Client: My binder covers an exposed strand edge and a nearby aromatic patch on a bacterial pyrimidine/purine nucleoside phosphorylase.

The target is MSQTASPERFDQVSVLARANVYFGGGVVSHTVLFADGSKKTLGIVFPGTYSFDTKAPERMEVTAGALEVELPGAERRTYPAGTFFDVPGDAVFTIAVSGEPAQYVCSYL

The starting minibinder is SSSFAERYAEFKRAIEEYRKPLREFAKANGFDRVSVGEDDNEDGYVAEFYVDKDDEQYFIARLVLPKRRRRR

Structure prediction before any mutation:
């Protein structure tokens, strides 16, 4: 198991041309499909506060800017670019941006 | 102490109270998750509730908690 940090470039992938647009444009992502059948989403979070229920566990890697994050049972914490957090399944998590947009890679665990 | 802080805490509790039954609705009807966007504008604190399926959002409800009105 290698240490996880998403590369700057994903090679030999399919990208779904239609973007995923949430909250009227507050969060936007594209789905990327890998040869092994897995998927990730690459997204941008604009200023605002957004919360999501989870079904399966997820990993959120911050690739630009910073996310303010509230995870179950934890105090609010800032995750700058180069860091990640895991969200358990069947939970709720909150992300927020108050300045420059943040970017992320979401993987499904 | 601050009535502003109390109003915001009330707003966050209201979000969670509405999220609970919406989660049950989503599960029962095959949606993937509940998502909520928050806004803070002239109307007050605003929460917009969605159910998501296949990376698409379906709007369900908008909750508005007016900020304290009343000027001095």

Consultant: The binder's first strand pairs with the target's from Thr49 to Asp53, with a helix alongside, while its third strand lies by target Tyr22 and Phe23. All structures and binding effects here are computed, not measured. Each variant is compared with the template, the best design so far.

Client: Binder Arg19, on the helix, hydrogen-bonds to target Ser51, salt-bridges Asp53 and packs against Val92. Is R19E likely to strengthen binding?

Consultant: No, predicted binding is far weaker, and no reliable complex emerges. Glutamate probably forfeits the salt bridge and repels target Asp53.

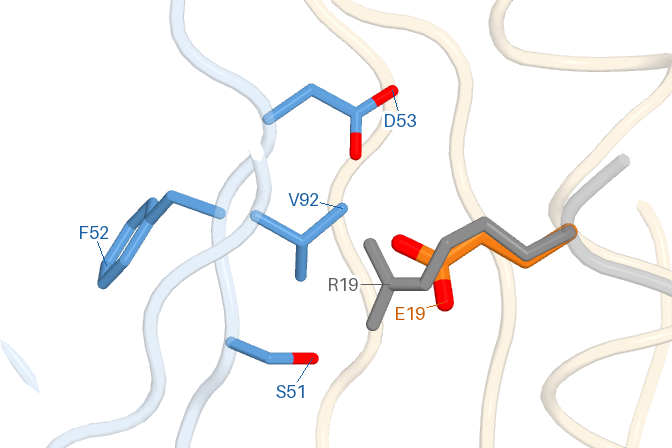
R19E overlaid on the template's pose near target Ser51, Asp53 and Val92, with the old side chain gray, the new orange and target residues blue. Each close-up shows one of several predicted models, with close polar atoms joined by dashes; the text goes by what most predictions agree on, which may be fewer bonds.

Client: Binder Asp32, on the first strand, only grazes target Lys55. Predict the consequence of D32L for engagement.

Consultant: Much weaker engagement is expected, with no dependable placement. So faint a contact hardly explains that, though aspartate may support the local backbone shape.

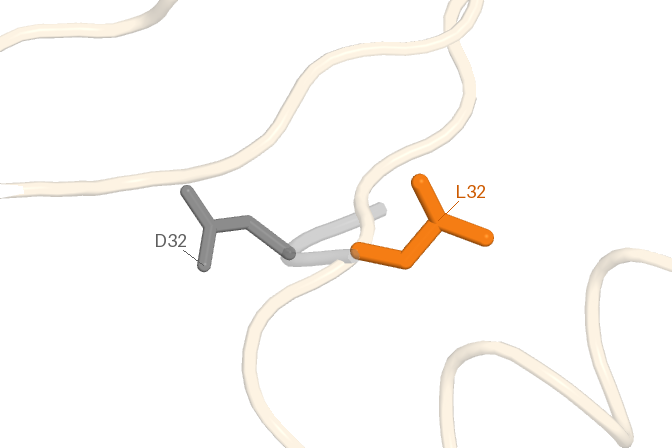
D32L, with no target residue close enough to draw.

Client: Binder Gln57, on the third strand, packs against target Tyr22 and Phe23 and hydrogen-bonds to Phe23's backbone. Is Q57L an upgrade?

Consultant: No, it's a large predicted downgrade. Leucine touches target Asn20 and Tyr22 but loses Phe23, and its side chain cannot hydrogen-bond, which probably matters.

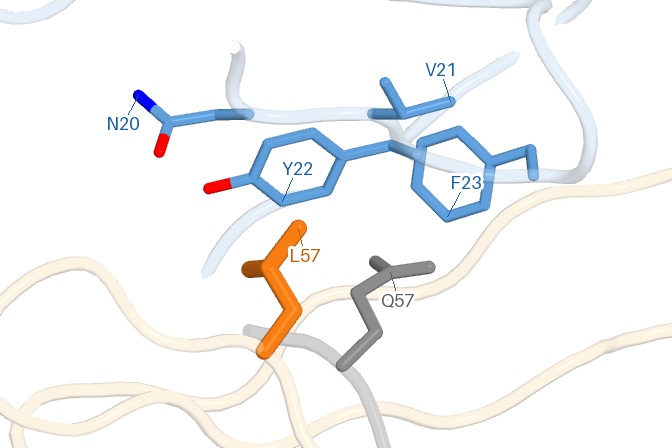
Q57L near target Asn20, Tyr22 and Phe23.

Client: Following Q57M, at that same glutamine, how does the binder compare with the template?

Consultant: It is predicted to bind worse, though less drastically. Methionine keeps both target rings in contact but lacks the hydrogen bond, suggesting that packing alone falls short.

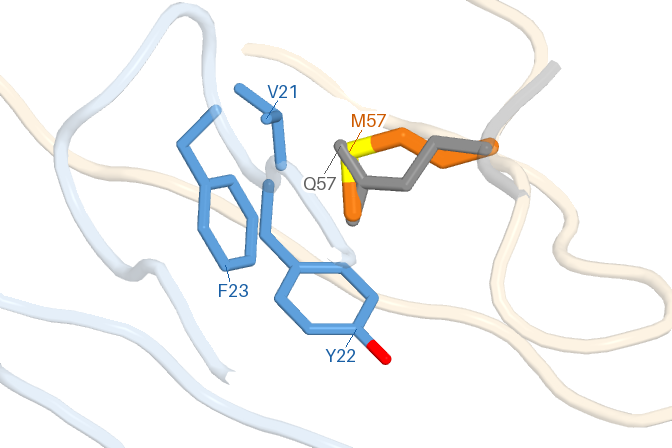
Q57M near target Tyr22 and Phe23.

Client: Binder Val36 pairs backbone to backbone with target Ser51. Would skipping V36P mean missing a better binder?

Consultant: No, modelled binding declines steeply and the pose becomes uncertain. Proline has no amide hydrogen and bends strands, so it probably disrupts the pairing.

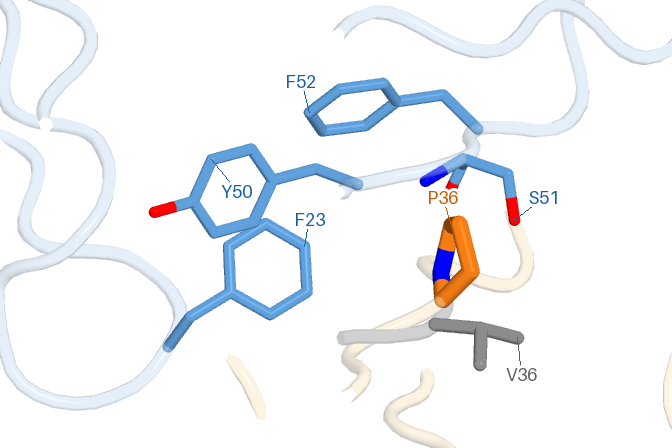
V36P overlaid on the template's pose near target Tyr50, Ser51 and Phe52.

Client: Binder Val34 pairs similarly with target Asp53. Does V34A reduce affinity?

Consultant: Yes, predicted affinity drops sharply, leaving no trustworthy pose. Alanine can make the same backbone bond, so valine's branched side chain may be what steadies the strand.

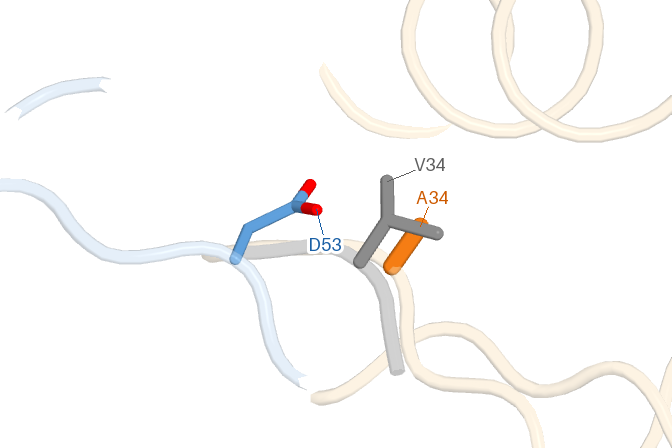
V34A near target Asp53.

Client: Binder Glu38 packs against target Thr49 and pairs with its backbone, while Gln57 holds the aromatic patch. Is E38D/Q57R likely to strengthen binding?

Consultant: No, it is expected to weaken it greatly, and the binder finds no convincing position. Aspartate favors strands less and arginine may crowd the patch, but their effects can't be separated.

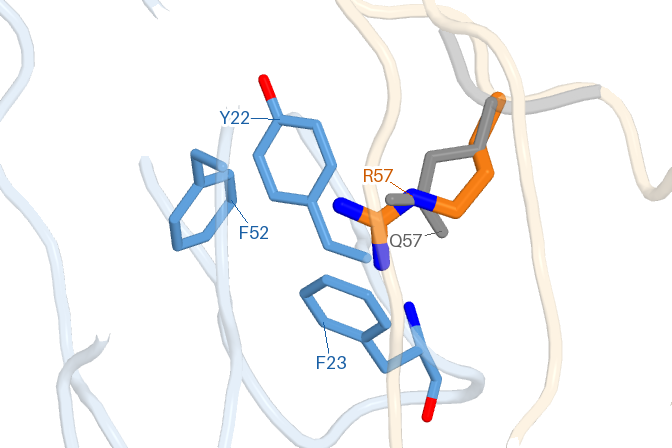
Q57R, from E38D/Q57R, overlaid on the template's pose near target Tyr22, Phe23 and Phe52.

Client: Binder Arg33, on the first strand, rests against target Phe52 and Asp53. What does R33I do to engagement?

Consultant: Essentially no change is predicted, so the template stays. Isoleucine touches target Asp53 and Lys55 instead, suggesting that positive charge is dispensable here.

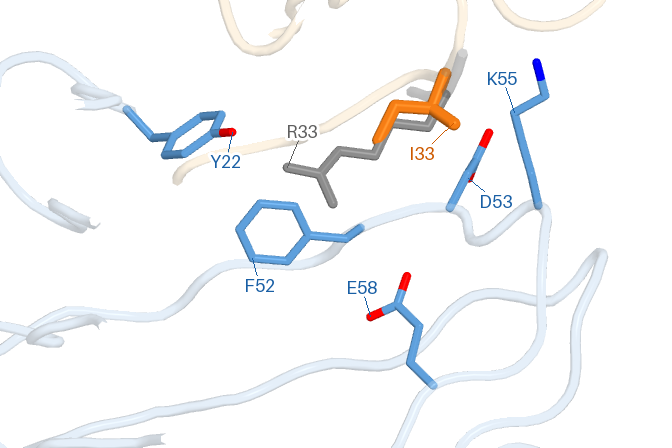
R33I near target Phe52, Asp53 and Lys55.

Client: Binder Asp55, in a loop, touches target Asn20 and hydrogen-bonds to Tyr22. Is D55G an upgrade?

Consultant: Yes, it's a predicted upgrade and becomes the template. Glycine only brushes target Ala19 through Tyr22, but binder Arg33 now hydrogen-bonds to that tyrosine and binder Asp52 packs against it. A smaller, more flexible residue may let its neighbors settle closer.

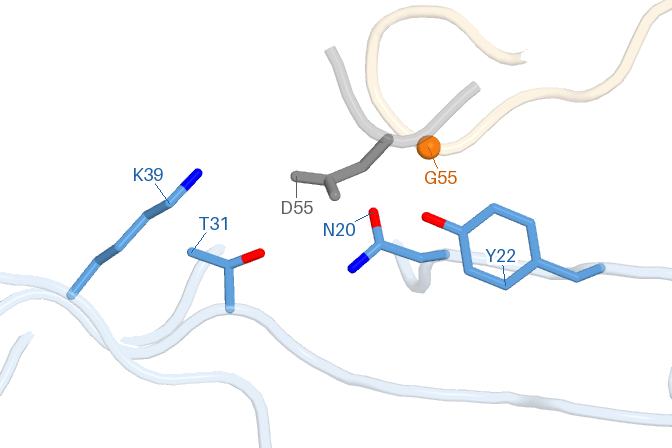
D55G near target Asn20 and Tyr22.

Client: Binder Phe31, in a loop, skims target Lys55, and Glu38 sits against target Thr49. How does F31L/E38A compare with the new template?

Consultant: It is modelled to bind far worse. Both positions keep their contacts, although binder Asp52 leaves target Tyr22. That explains little, and neither substitution can be singled out.

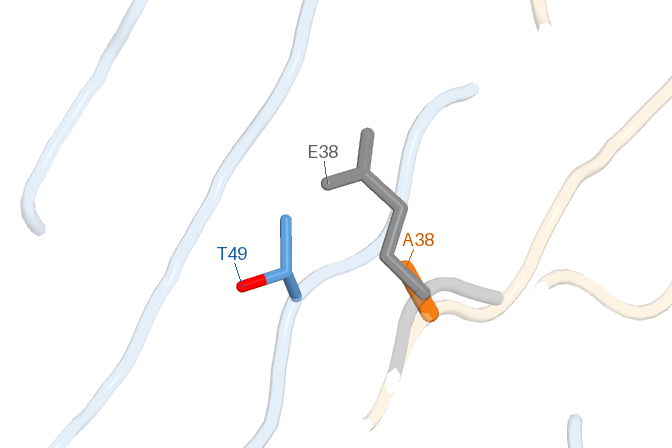
E38A, from F31L/E38A, near target Thr49.

Client: Binder Arg23, on the helix, salt-bridges target Asp53, and Val36 pairs with target Ser51. Would skipping R23G/V36T mean missing a better binder?

Consultant: No, predicted binding falls heavily, without a credible complex. Glycine removes the charge and may loosen the helix, while threonine makes the strand position more polar. Either could be responsible.

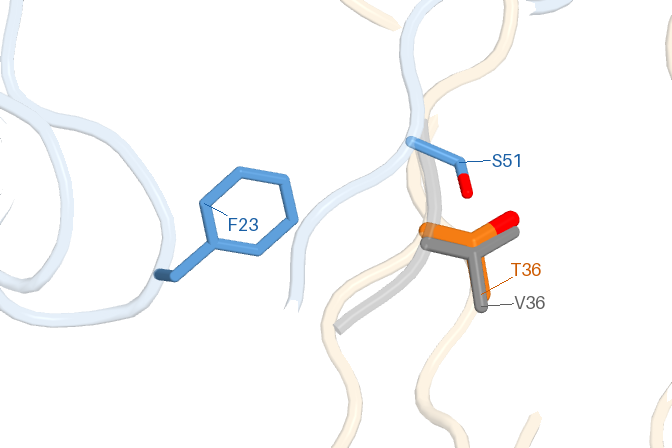
V36T, from R23G/V36T, near target Phe23 and Ser51.

Client: Binder Gln57 still touches both target rings and bonds to Phe23's backbone. Does Q57D reduce affinity?

Consultant: No, it raises predicted affinity, so Asp57 joins Gly55 in the template. It keeps the hydrogen bond and the packing on target Tyr22, although Phe23 packing and binder Arg33's bond to Tyr22 disappear. Since leucine and methionine lack that backbone bond, a compact polar group that retains it seems best suited.

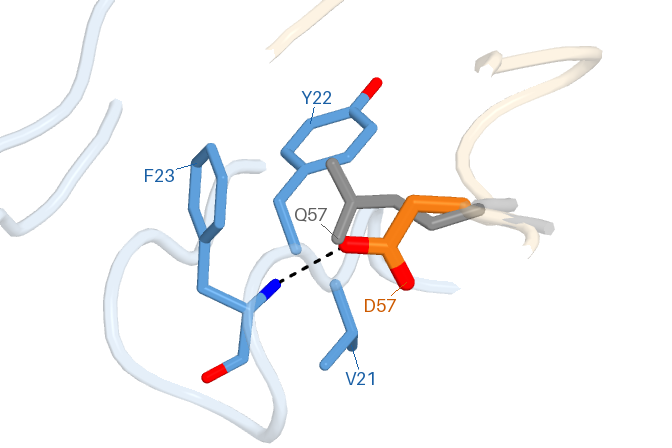
Q57D near target Tyr22 and Phe23.

Client: Is E38N alone likely to strengthen binding, given the binder glutamate's packing and backbone pairing with target Thr49?

Consultant: No, the prediction is weaker binding. Asparagine keeps both contacts, so they don't explain the loss. Glutamate's length or greater ease in a strand may matter.

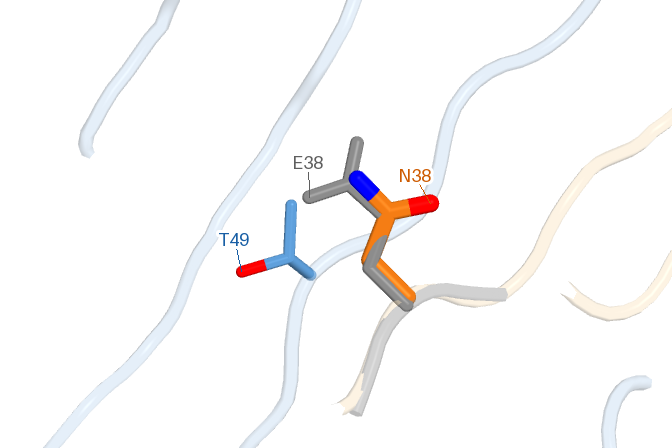
E38N near target Thr49.

Client: Binder Asp52, on the second strand, packs against target Tyr22. Predict the consequence of D52I.

Consultant: Weaker engagement is expected. Yet isoleucine touches target Tyr22 and Phe52, and binder Arg33 gains a hydrogen bond to target Asp53's backbone and a salt bridge with target Glu58. The cause is unclear, but extra contacts evidently don't guarantee improvement.

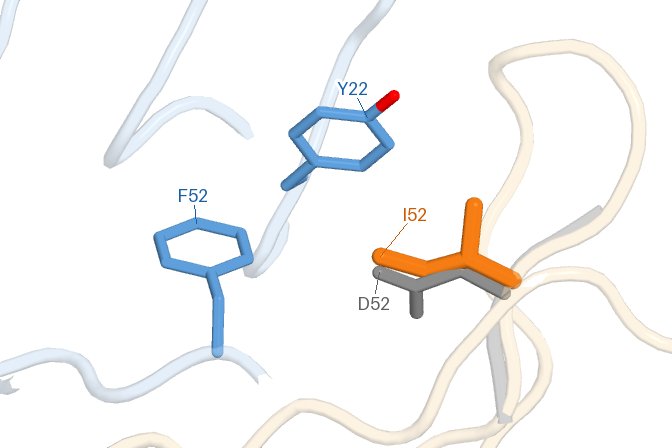
D52I near target Tyr22 and Phe52.

Client: Back to binder Arg19, which reaches target Ser51, Asp53 and Val92. Is R19V an upgrade?

Consultant: No, it's a major computed downgrade, with no settled pose. Valine brings no negative charge, so repulsion alone is unlikely to explain the earlier glutamate result. Arginine's reach, charge and hydrogen bonding appear to be what counts.

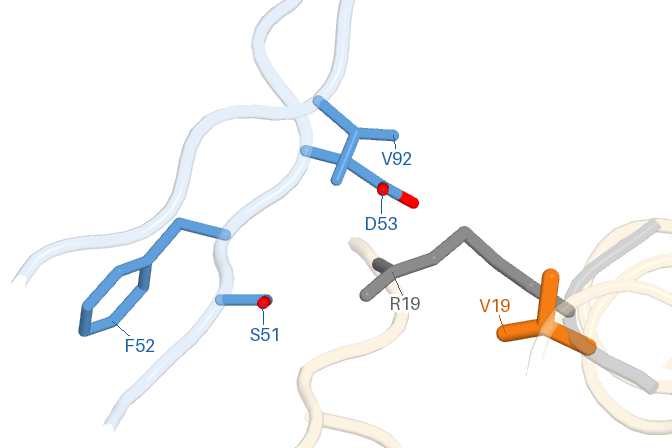
R19V near target Ser51, Asp53 and Val92.

Client: Binder Gly37, on the first strand, lightly touches target Phe23 and Thr49. Binder Glu56, on the third, now just grazes target Val21 and Tyr22. How does G37Q/E56R compare with the template?

Consultant: It is predicted to bind better, and both substitutions carry forward. Gln37 packs against target Phe23 and Tyr50. Arg56 hydrogen-bonds to target Ala19's backbone and lies against Arg18 despite their like charges. Binder Lys12 gains a salt bridge with target Glu70, and binder Val34's backbone gains another bond to target Asp53. Fuller coverage may explain the gain, but neither substitution can be credited alone.

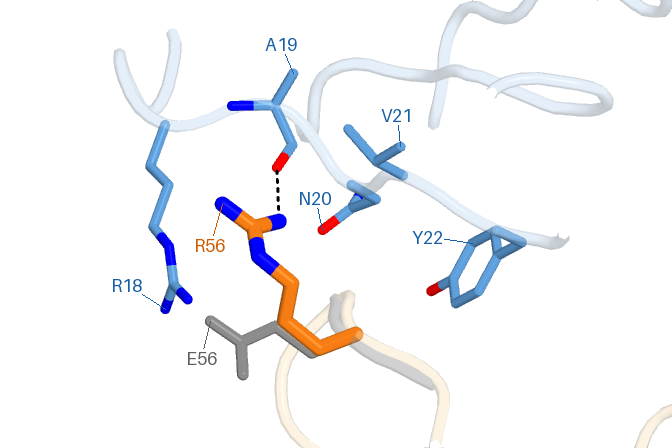
E56R, from G37Q/E56R, near target Arg18 and Ala19.

Client: Binder Asn41, in a loop, has no persistent target contact. Would skipping N41L mean missing a better binder?

Consultant: No, modelled binding is about the same, and the template stays. Leucine makes no lasting contact either, probably because this position lies outside the interface.

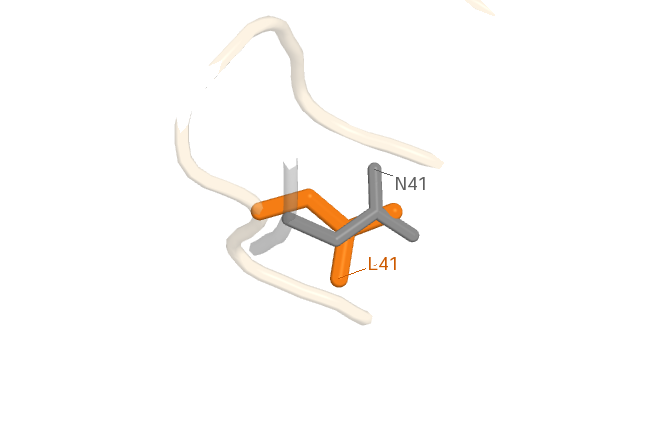
N41L, with no target residue close enough to draw.

Client: Which design is best overall?

Consultant: The one carrying G37Q/D55G/E56R/Q57D. It is predicted to bind far better than the start, with a confidently modelled interface in which binder Gly55 pairs with target Val21's backbone and binder Arg33 again bonds to target Tyr22.

Its sequence is SSSFAERYAEFKRAIEEYRKPLREFAKANGFDRVSVQEDDNEDGYVAEFYVDKDGRDYFIARLVLPKRRRRR

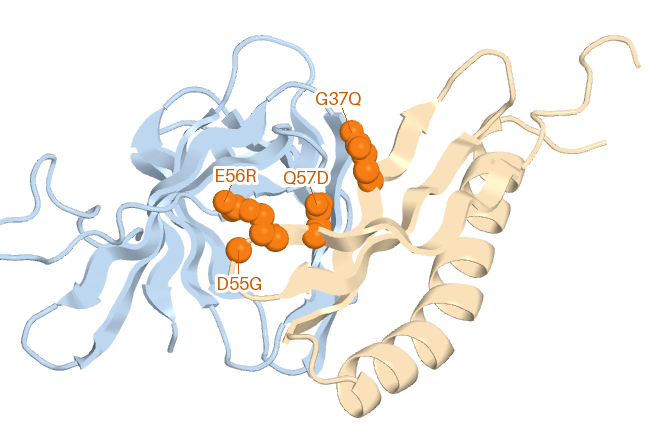
The final complex, with the target pale blue, the binder pale orange and side chains differing from the start as orange spheres.

Client: So what does this target want from a binder?

Consultant: The predictions favor an intact strand, with binder Val34, Val36 and Glu38 pairing with target Asp53, Ser51 and Thr49. They favor positive charge beside target Asp53, from binder Arg19 and probably Arg23, which is never changed alone. Around target Tyr22 and Phe23, they prefer binder glycine at 55, a short hydrogen-bonding aspartate at 57, and Gln37 together with Arg56.

On the binder, they argue against replacing Arg19, putting proline in the pairing strand, shortening Val34 or Glu38, and swapping Asp32, Asp52 or residue 57 for hydrophobic side chains, even beside aromatic rings. Positions 33 and 41 appear more forgiving.